# Fitting a nanobody to a cellobiose-specific IIB protein

How can a binder grip a site where small, mostly nonpolar residues lie beside side chains that need hydrogen-bond partners? It has to cover the first kind closely without stranding the second. Here a nanobody (VHH) faces this problem on the cellobiose-specific IIB component of a phosphotransferase system from Lachnospiraceae. All structures and effects described are computed, so they are plausible forecasts that no measurement has confirmed.

Target sequence: MKKIVLICVAGMSTSLLVSHMRDAAKADNYECEINAYPIADAPSVIPKADIVLLGPQVKYMSNKLKNEYPEKIIEAIDMRVYGMIDGKGALAQARRSMEE

Starting nanobody: QLQLQESGPGLVKPSETLSLTCTVSGGSISGKNIVLGWIRQPPGKGLEWIGDILYGGIAFYNPSLENRVTISVDTSKNQFSLKLSSVTAADTAVYYCARESAESGTGNIHAVRGQGTLVTVSS

Predicted complex (target, then binder):
């Protein structure tokens, strides 16, 4: 079971994006956990994640997080995907990055 | 109980500024874990993120809109607002305001949004 972690600010679009990603995972019969956390939780949640997706509000932290967790897959969510609240696209981005 | 209500004109002429206010009752809009935001849904299309404003007044906007959009907060009235300038028919949508916070350590997002208000851009 893959653990997909979003690090972002808790905006309206974040909760909707997570819900749409979960719907897409169910539609594909893909077993995964998808959760969003604020940047302050990064030290407790990133070590347990299979992939970390960064919201646009925390994208500026990308290099720092990659340096702190060099073994983790950490990516900024595609801005078109985030702006369209495209759960299928965000899930596909995560699965491609995990080479699935 | 925490409630959000959108208010503002339902009809805006092309090239003018769309202006909406969200009034929050039953809770504060101030706090380092609170994010206030706007989304919209054009007729027959999916939801679109407009932007968020964070504790301290820092705002983030959808890049497709960022040159035309401003989100602001009035804590004395427990309100926040949306201004979208230079509107066209493509800006016709149901507009929703929202107040969210992420519960630390659990992945839970505590979200409340308004019922939405239709804004039509027409001559």
């Amino acid at each position: 079971m893959k653990k997909i972690v979003l690090i972002c600010v808790a905006g309206m679009s974040t909760s909707l994006l997570v819900s749409h990603m979960r719907d897409a995972a169910k539609a594909d019969n893909y077993e995964c956990e998808i959760n969003a956390y604020p940047i302050a939780d990064a030290p407790s949640v990133i070590p347990k994640a299979d992939i970390v997706l960064l919201g646009p509000q925390v994208k500026y932290m990308s290099n720092k997080l990659k340096n702190e967790y060099p073994e983790k897959i950490i990516e900024a969510i595609d801005m078109r995907v985030y702006g369209m609240i495209d759960g299928k696209g965000a899930l596909a981005q995560a699965r491609r990055s995990m080479e699935e | 109980q925490l409630q959000l209500q959108e208010s503002g004109p339902g009809l805006v002429k092309p090239s003018e500024t769309l202006s909406l206010t969200c009034t929050v009752s039953g809770g504060s809009i101030s706090g380092k874990n609170i994010v206030l935001g706007w989304i919209r849904q054009p007729p027959g299309k999916g939801l679109e993120w407009i932007g968020d404003i964070l504790y301290g007044g820092i705002a983030f906007y959808n890049p497709s809109l960022e040159n035309r959009v401003t989100i602001s907060v009035d804590t004395s009235k427990n309100q926040f607002s949306l201004k979208l300038s230079s509107v066209t028919a493509a800006d016709t949508a149901v507009y929703y305001c929202a107040r969210e916070s992420a519960e630390s350590g659990t992945g839970n997002i505590h979200a409340v949004r308004g019922q939405g208000t239709l804004v039509t851009v027409s001559s």

Numbering runs sequentially along each chain and follows no antibody scheme. The target presents a loop at V9, A10 and G11, followed by helical residues M12 to S15, with polar partners at D41 and Q57. Each variant is compared with its parent, the best design so far.

## CDR2 and the target's Q57

The first replacement is D to Y at position 52, in CDR2, where the aspartate hydrogen-bonds to target Q57. The variant ranks worse and is dropped. It has no reliably modelled binding position, but a bulky ring probably cannot reproduce the bond made by a short carboxylate.

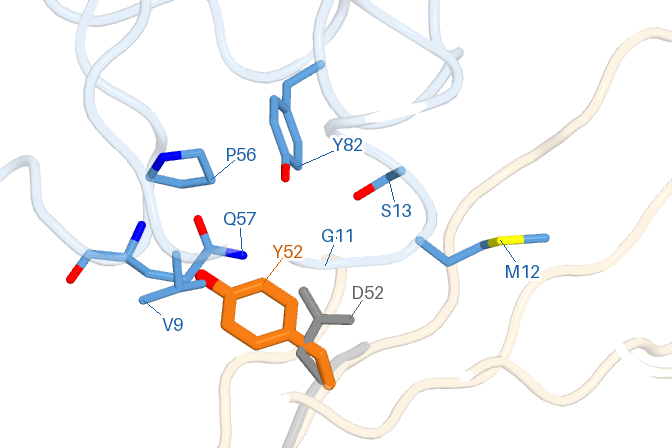
D to Y at position 52, laid onto the parent's pose near target Q57 and Y82, with the old side chain gray, the new one orange and target residues blue. Dashes in these pictures mark polar contacts in a single prediction; the discussion ignores those that don't recur across predictions.

## Around the target's A10, G11 and M12

The next variant combines V to F at position 35, in CDR1, with E to A at position 100, in CDR3. V35 rests against target A10 and G11. E100 touches target G11 and M12 and hydrogen-bonds to S15 and the M12 backbone.

The pair is expected to help, and this variant becomes the parent. F35 covers target V9 and A10, A100 keeps only the G11 contact, and binder A111 now meets target M12. Removing a charge from a largely nonpolar patch may outweigh the lost hydrogen bonds, although neither replacement can be credited separately.

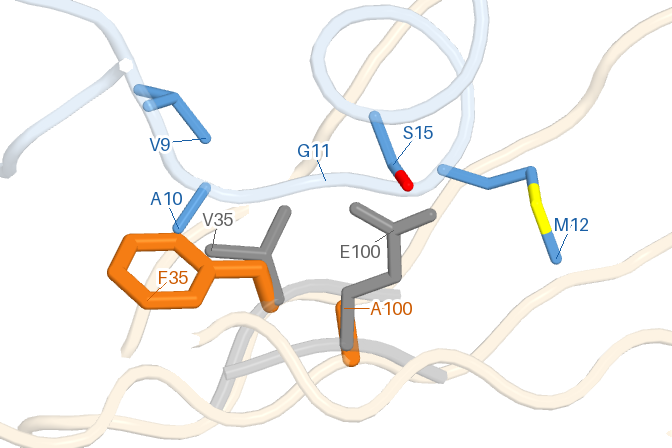
V to F at position 35 and E to A at position 100, with target V9 to M12 and S15.

In CDR3, A to T at position 98 comes with A to K at position 100. These alanines touch target M12 and G11, respectively. The combination is predicted to be very harmful, so both alanines stay. The new contacts are uncertain, but larger, more polar side chains may crowd this close approach.

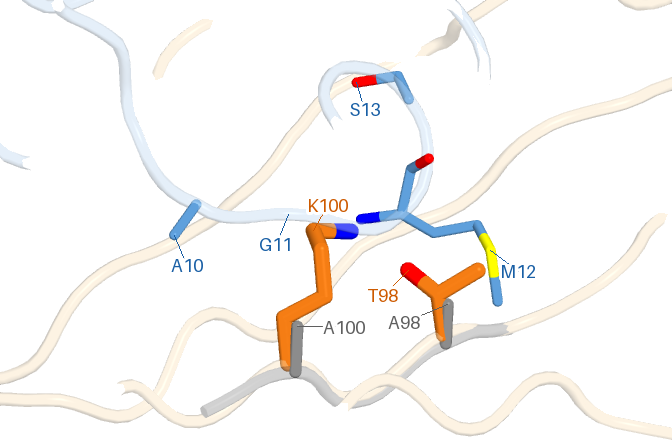
A to T at position 98 and A to K at position 100, laid onto the parent's pose beside target A10 to S13.

## The CDR3 loop near the target's D41

E to K at position 103 reverses the charge of a residue with no stable target contact. The replacement is predicted to be harmless but offers no advantage, and the parent stands. K103 also lacks a steady partner, although binder I109 gains contact with target T14 and S15. The charge probably lies too far from the target to matter.

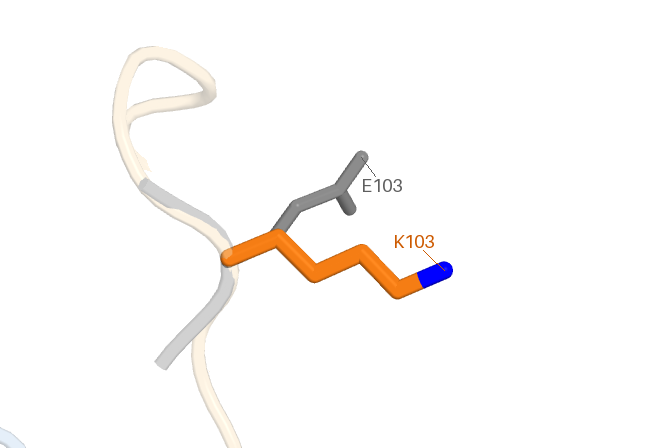
E to K at position 103, with no target residue close enough to draw.

G to Y at position 105 adds a ring to a residue whose backbone hydrogen-bonds to target D41. This variant ranks far worse and is discarded. It cannot be placed on the target with confidence, perhaps because the ring lacks room or the loop needs glycine's flexibility.

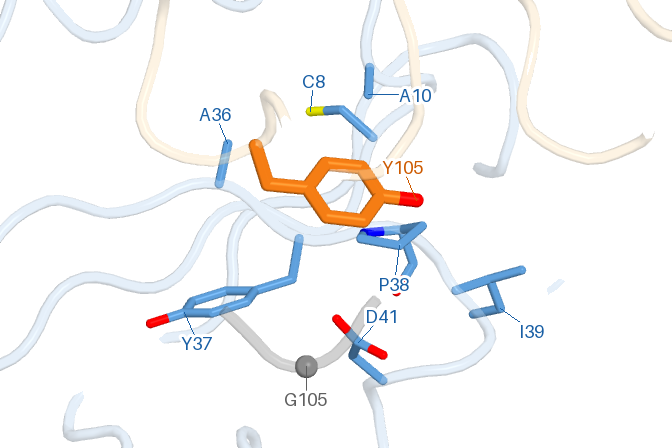
G to Y at position 105, laid onto the parent's pose near target Y37, P38 and D41.

G to A at position 105 adds only a methyl group at the same backbone contact with D41. It too is expected to hurt greatly, and glycine stays. Again no dependable binding position emerges. Since so small an addition is costly, the loop may need backbone angles, or a closeness of fit, that glycine best allows.

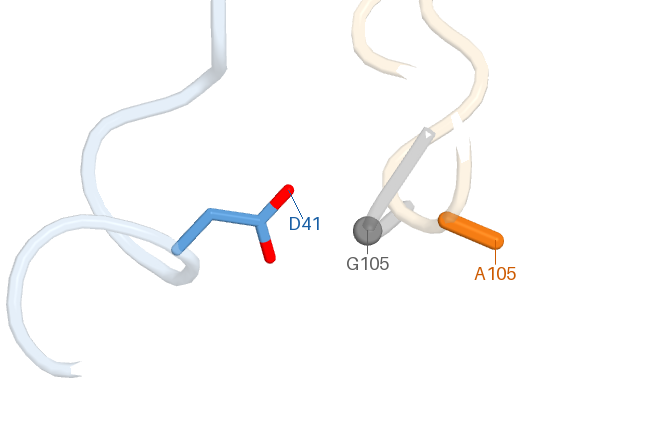
G to A at position 105, beside target D41.

## The surface over the target's V9 and A10

F to Y at position 60, in CDR2, is paired with I to V at position 109, in CDR3. In the parent, F60 lies against target Q57 and I109 against target A10. Together the replacements rank far worse, and neither is kept. Y60 retains Q57 and adds target V9, while V109 retains A10 and adds target S15. These contacts do not explain the loss or show which replacement causes it.

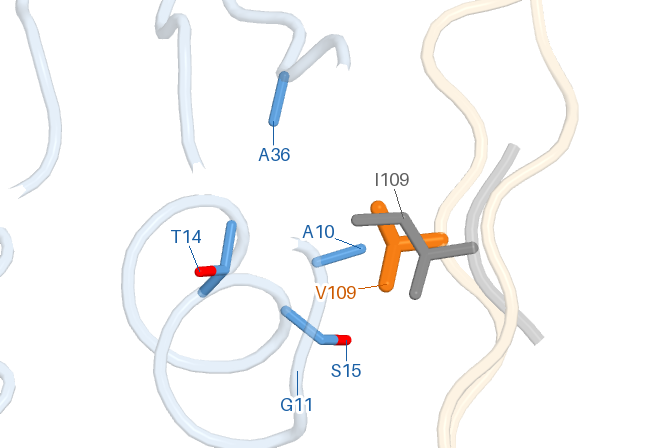
I to V at position 109, near target A10, T14 and S15.

F to L at position 35 exchanges the ring covering target V9 and A10 for a branched aliphatic side chain. The change is predicted to be strongly harmful, so the parent is retained. With no trustworthy model of the complex, the cause is unclear, but nonpolar character alone seems insufficient here.

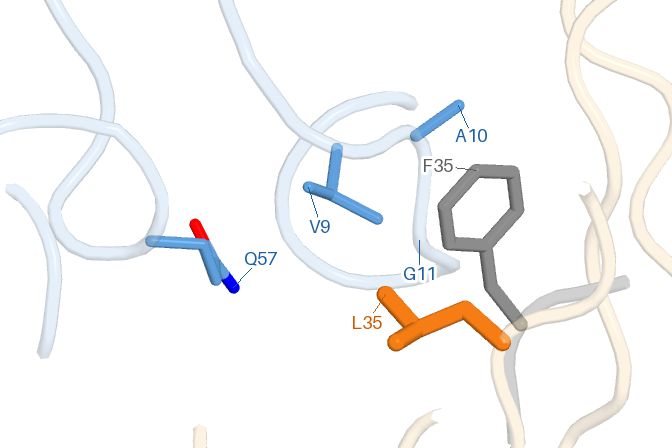
F to L at position 35, near target V9, A10 and G11.

Another variant joins L to G at position 54, in CDR2, with H to F at position 110, in CDR3. L54 touches target V9, whereas H110 has no persistent target partner. The variant ranks better and becomes the parent.

Neither new residue holds a steady contact with the target, but binder I109 now reaches target T14 and S15. Those contacts also appear with K103, without benefit, so they are an incomplete explanation. An indirect effect on loop shape is possible, from either replacement or both.

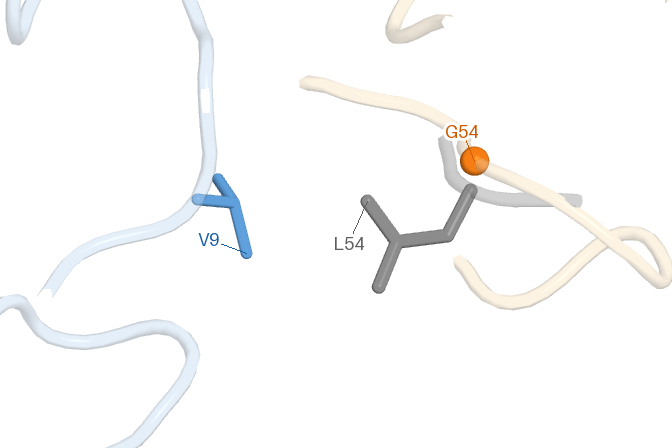
L to G at position 54, beside target V9.

F to T at position 35 puts a small, hydroxyl-bearing residue in place of the ring over target V9 and A10. This is predicted to be helpful, and T35 is carried forward. Threonine contacts target A10 and G11, as the original valine does. Both branch at the beta carbon, so a compact shape may suit this loop better than the longer reach of leucine or phenylalanine. Size alone cannot be the rule, because leucine ranks far below phenylalanine.

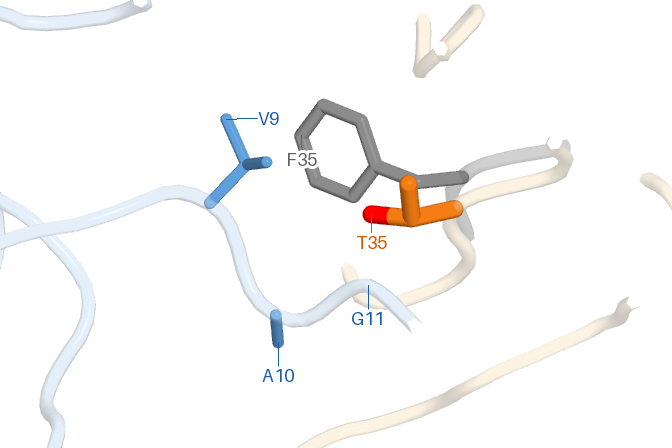
F to T at position 35, with target V9, A10 and G11.

## Polar contacts with the target's Q57 and D41

D to S at position 52 accompanies S to L at position 104. D52 hydrogen-bonds to target Q57, and S104, in CDR3, to target D41. The pair is expected to hurt badly and is dropped. Its binding geometry is unresolved. Leucine's side chain cannot hydrogen-bond and serine may be too short to reach Q57, so either could be responsible.

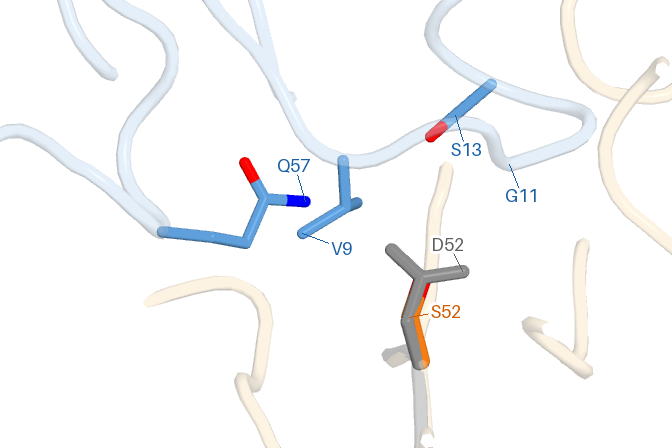
D to S at position 52, laid onto the parent's pose near target S13 and Q57.

D to Q at position 52 alters the same partner of Q57, this time alongside V to I at position 112, a CDR3 residue that only grazes target M12. The result ranks far worse, leaving the parent in place. No convincing complex is modelled. Tyrosine, serine and glutamine at position 52 all accompany losses, which suggests that aspartate's length and charge matter, though only tyrosine is tested alone.

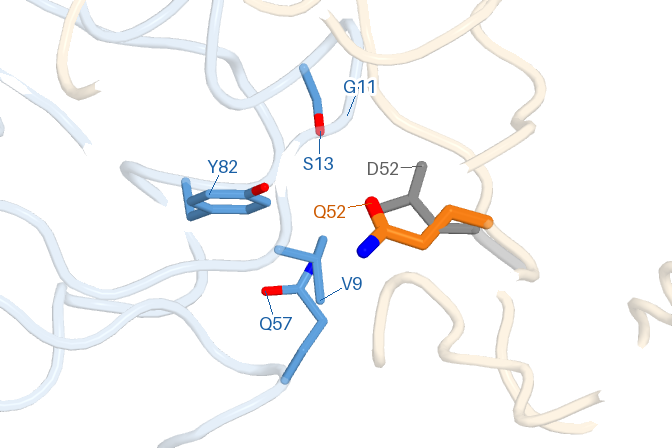
D to Q at position 52, laid onto the parent's pose near target Q57 and Y82.

A to S at position 100 is combined with G to S at position 105. A100 touches target G11, and the G105 backbone bonds to target D41. This variant is predicted to be harmful and is set aside. S100 keeps G11 and adds a hydrogen bond to the target's A10 backbone. However, S105 has no stable contact, and binder S104 also loses its bond to D41. Releasing D41 probably costs more than the new bond returns.

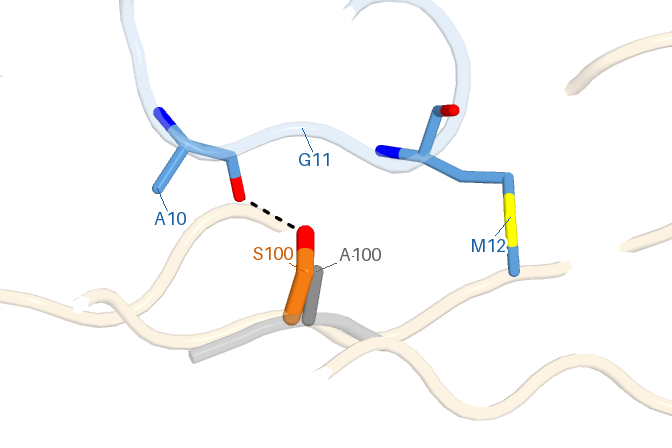
A to S at position 100, beside target A10, G11 and M12.

G to R at position 105 comes with G to S at position 107. The former glycine bonds to target D41, and the latter brushes the target strand at N35, A36 and Y37. The variant ranks worse, so both glycines remain. S107 settles against Y37, but R105 only skims D41. The opposite charges apparently fail to make up for the lost backbone bond, although S107 may share the blame.

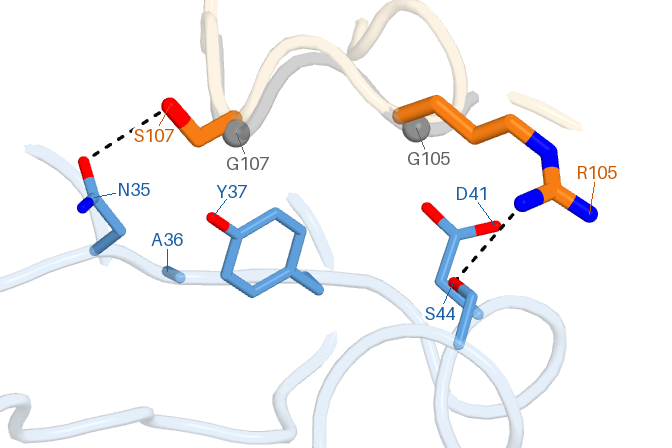
G to R at position 105 and G to S at position 107, near target N35 to Y37 and D41.

## CDR3 against the target helix

I to T at position 109 makes a polar residue of one that lies across target A10, T14 and S15. The replacement is expected to hurt severely and is not kept. T109 retains A10 and hydrogen-bonds to S15, but loses T14. Broad nonpolar coverage seems worth more here than the added bond.

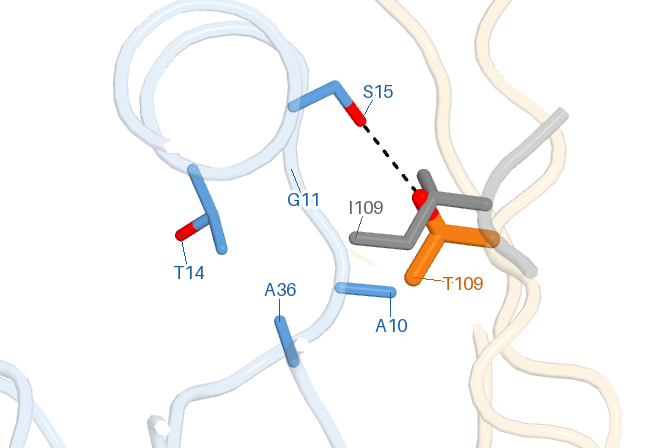
I to T at position 109, with target A10, T14 and S15.

A to V at position 98 enlarges a side chain that meets target M12. This variant ranks far worse, and alanine stays. V98 still touches M12 and binder A100 gains target A10, but binder T35 loses target G11 and binder I109 loses target S15. The extra bulk probably shifts the neighboring surfaces, which would also fit the earlier loss with T98.

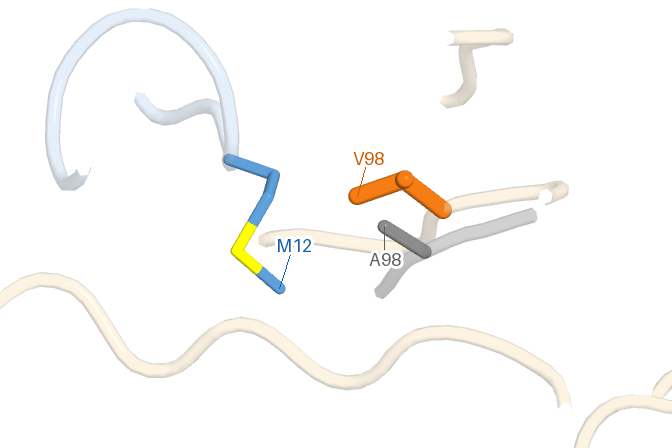
A to V at position 98, beside target M12.

## The whole interface

The best design carries V to T at position 35, L to G at position 54, E to A at position 100 and H to F at position 110. It ranks far better than the starting nanobody, and its interface is predicted with confidence.

Final nanobody: QLQLQESGPGLVKPSETLSLTCTVSGGSISGKNITLGWIRQPPGKGLEWIGDIGYGGIAFYNPSLENRVTISVDTSKNQFSLKLSSVTAADTAVYYCARASAESGTGNIFAVRGQGTLVTVSS

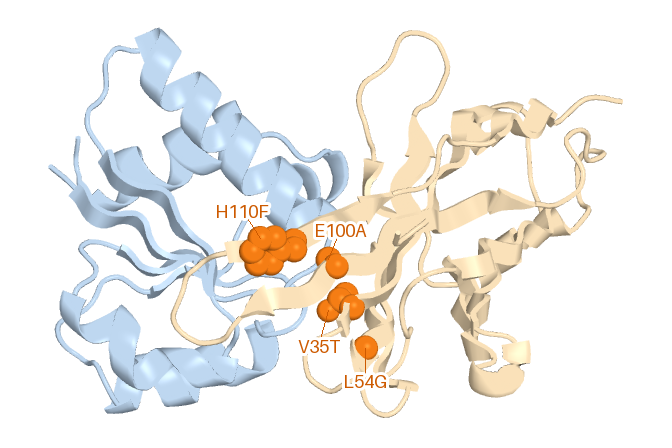
The final complex, with the target pale blue, the binder pale orange and side chains that differ from the start as orange spheres.

The binder's framework supplies part of the modelled interface, though no variant tests it. W49 lies against target S13, P56, Y82 and G83, and its backbone hydrogen-bonds to that of G83. Binder P63 meets target M79, while R113 joins CDR3 residues A98 and A111 around target M12.

Over the target's A10 to M12, the predictions favor compact binder residues: threonine at position 35 and alanine at positions 98 and 100. They favor nonpolar isoleucine at position 109, across target A10, T14 and S15. For target Q57 they prefer D52, with F60 alongside, and for target D41 the hydroxyl of S104 and the backbone of G105, although F60 and S104 are tested only in pairs. They disfavor added bulk at position 98, leucine at 35, threonine at 109 and every replacement tried at 52 and 105.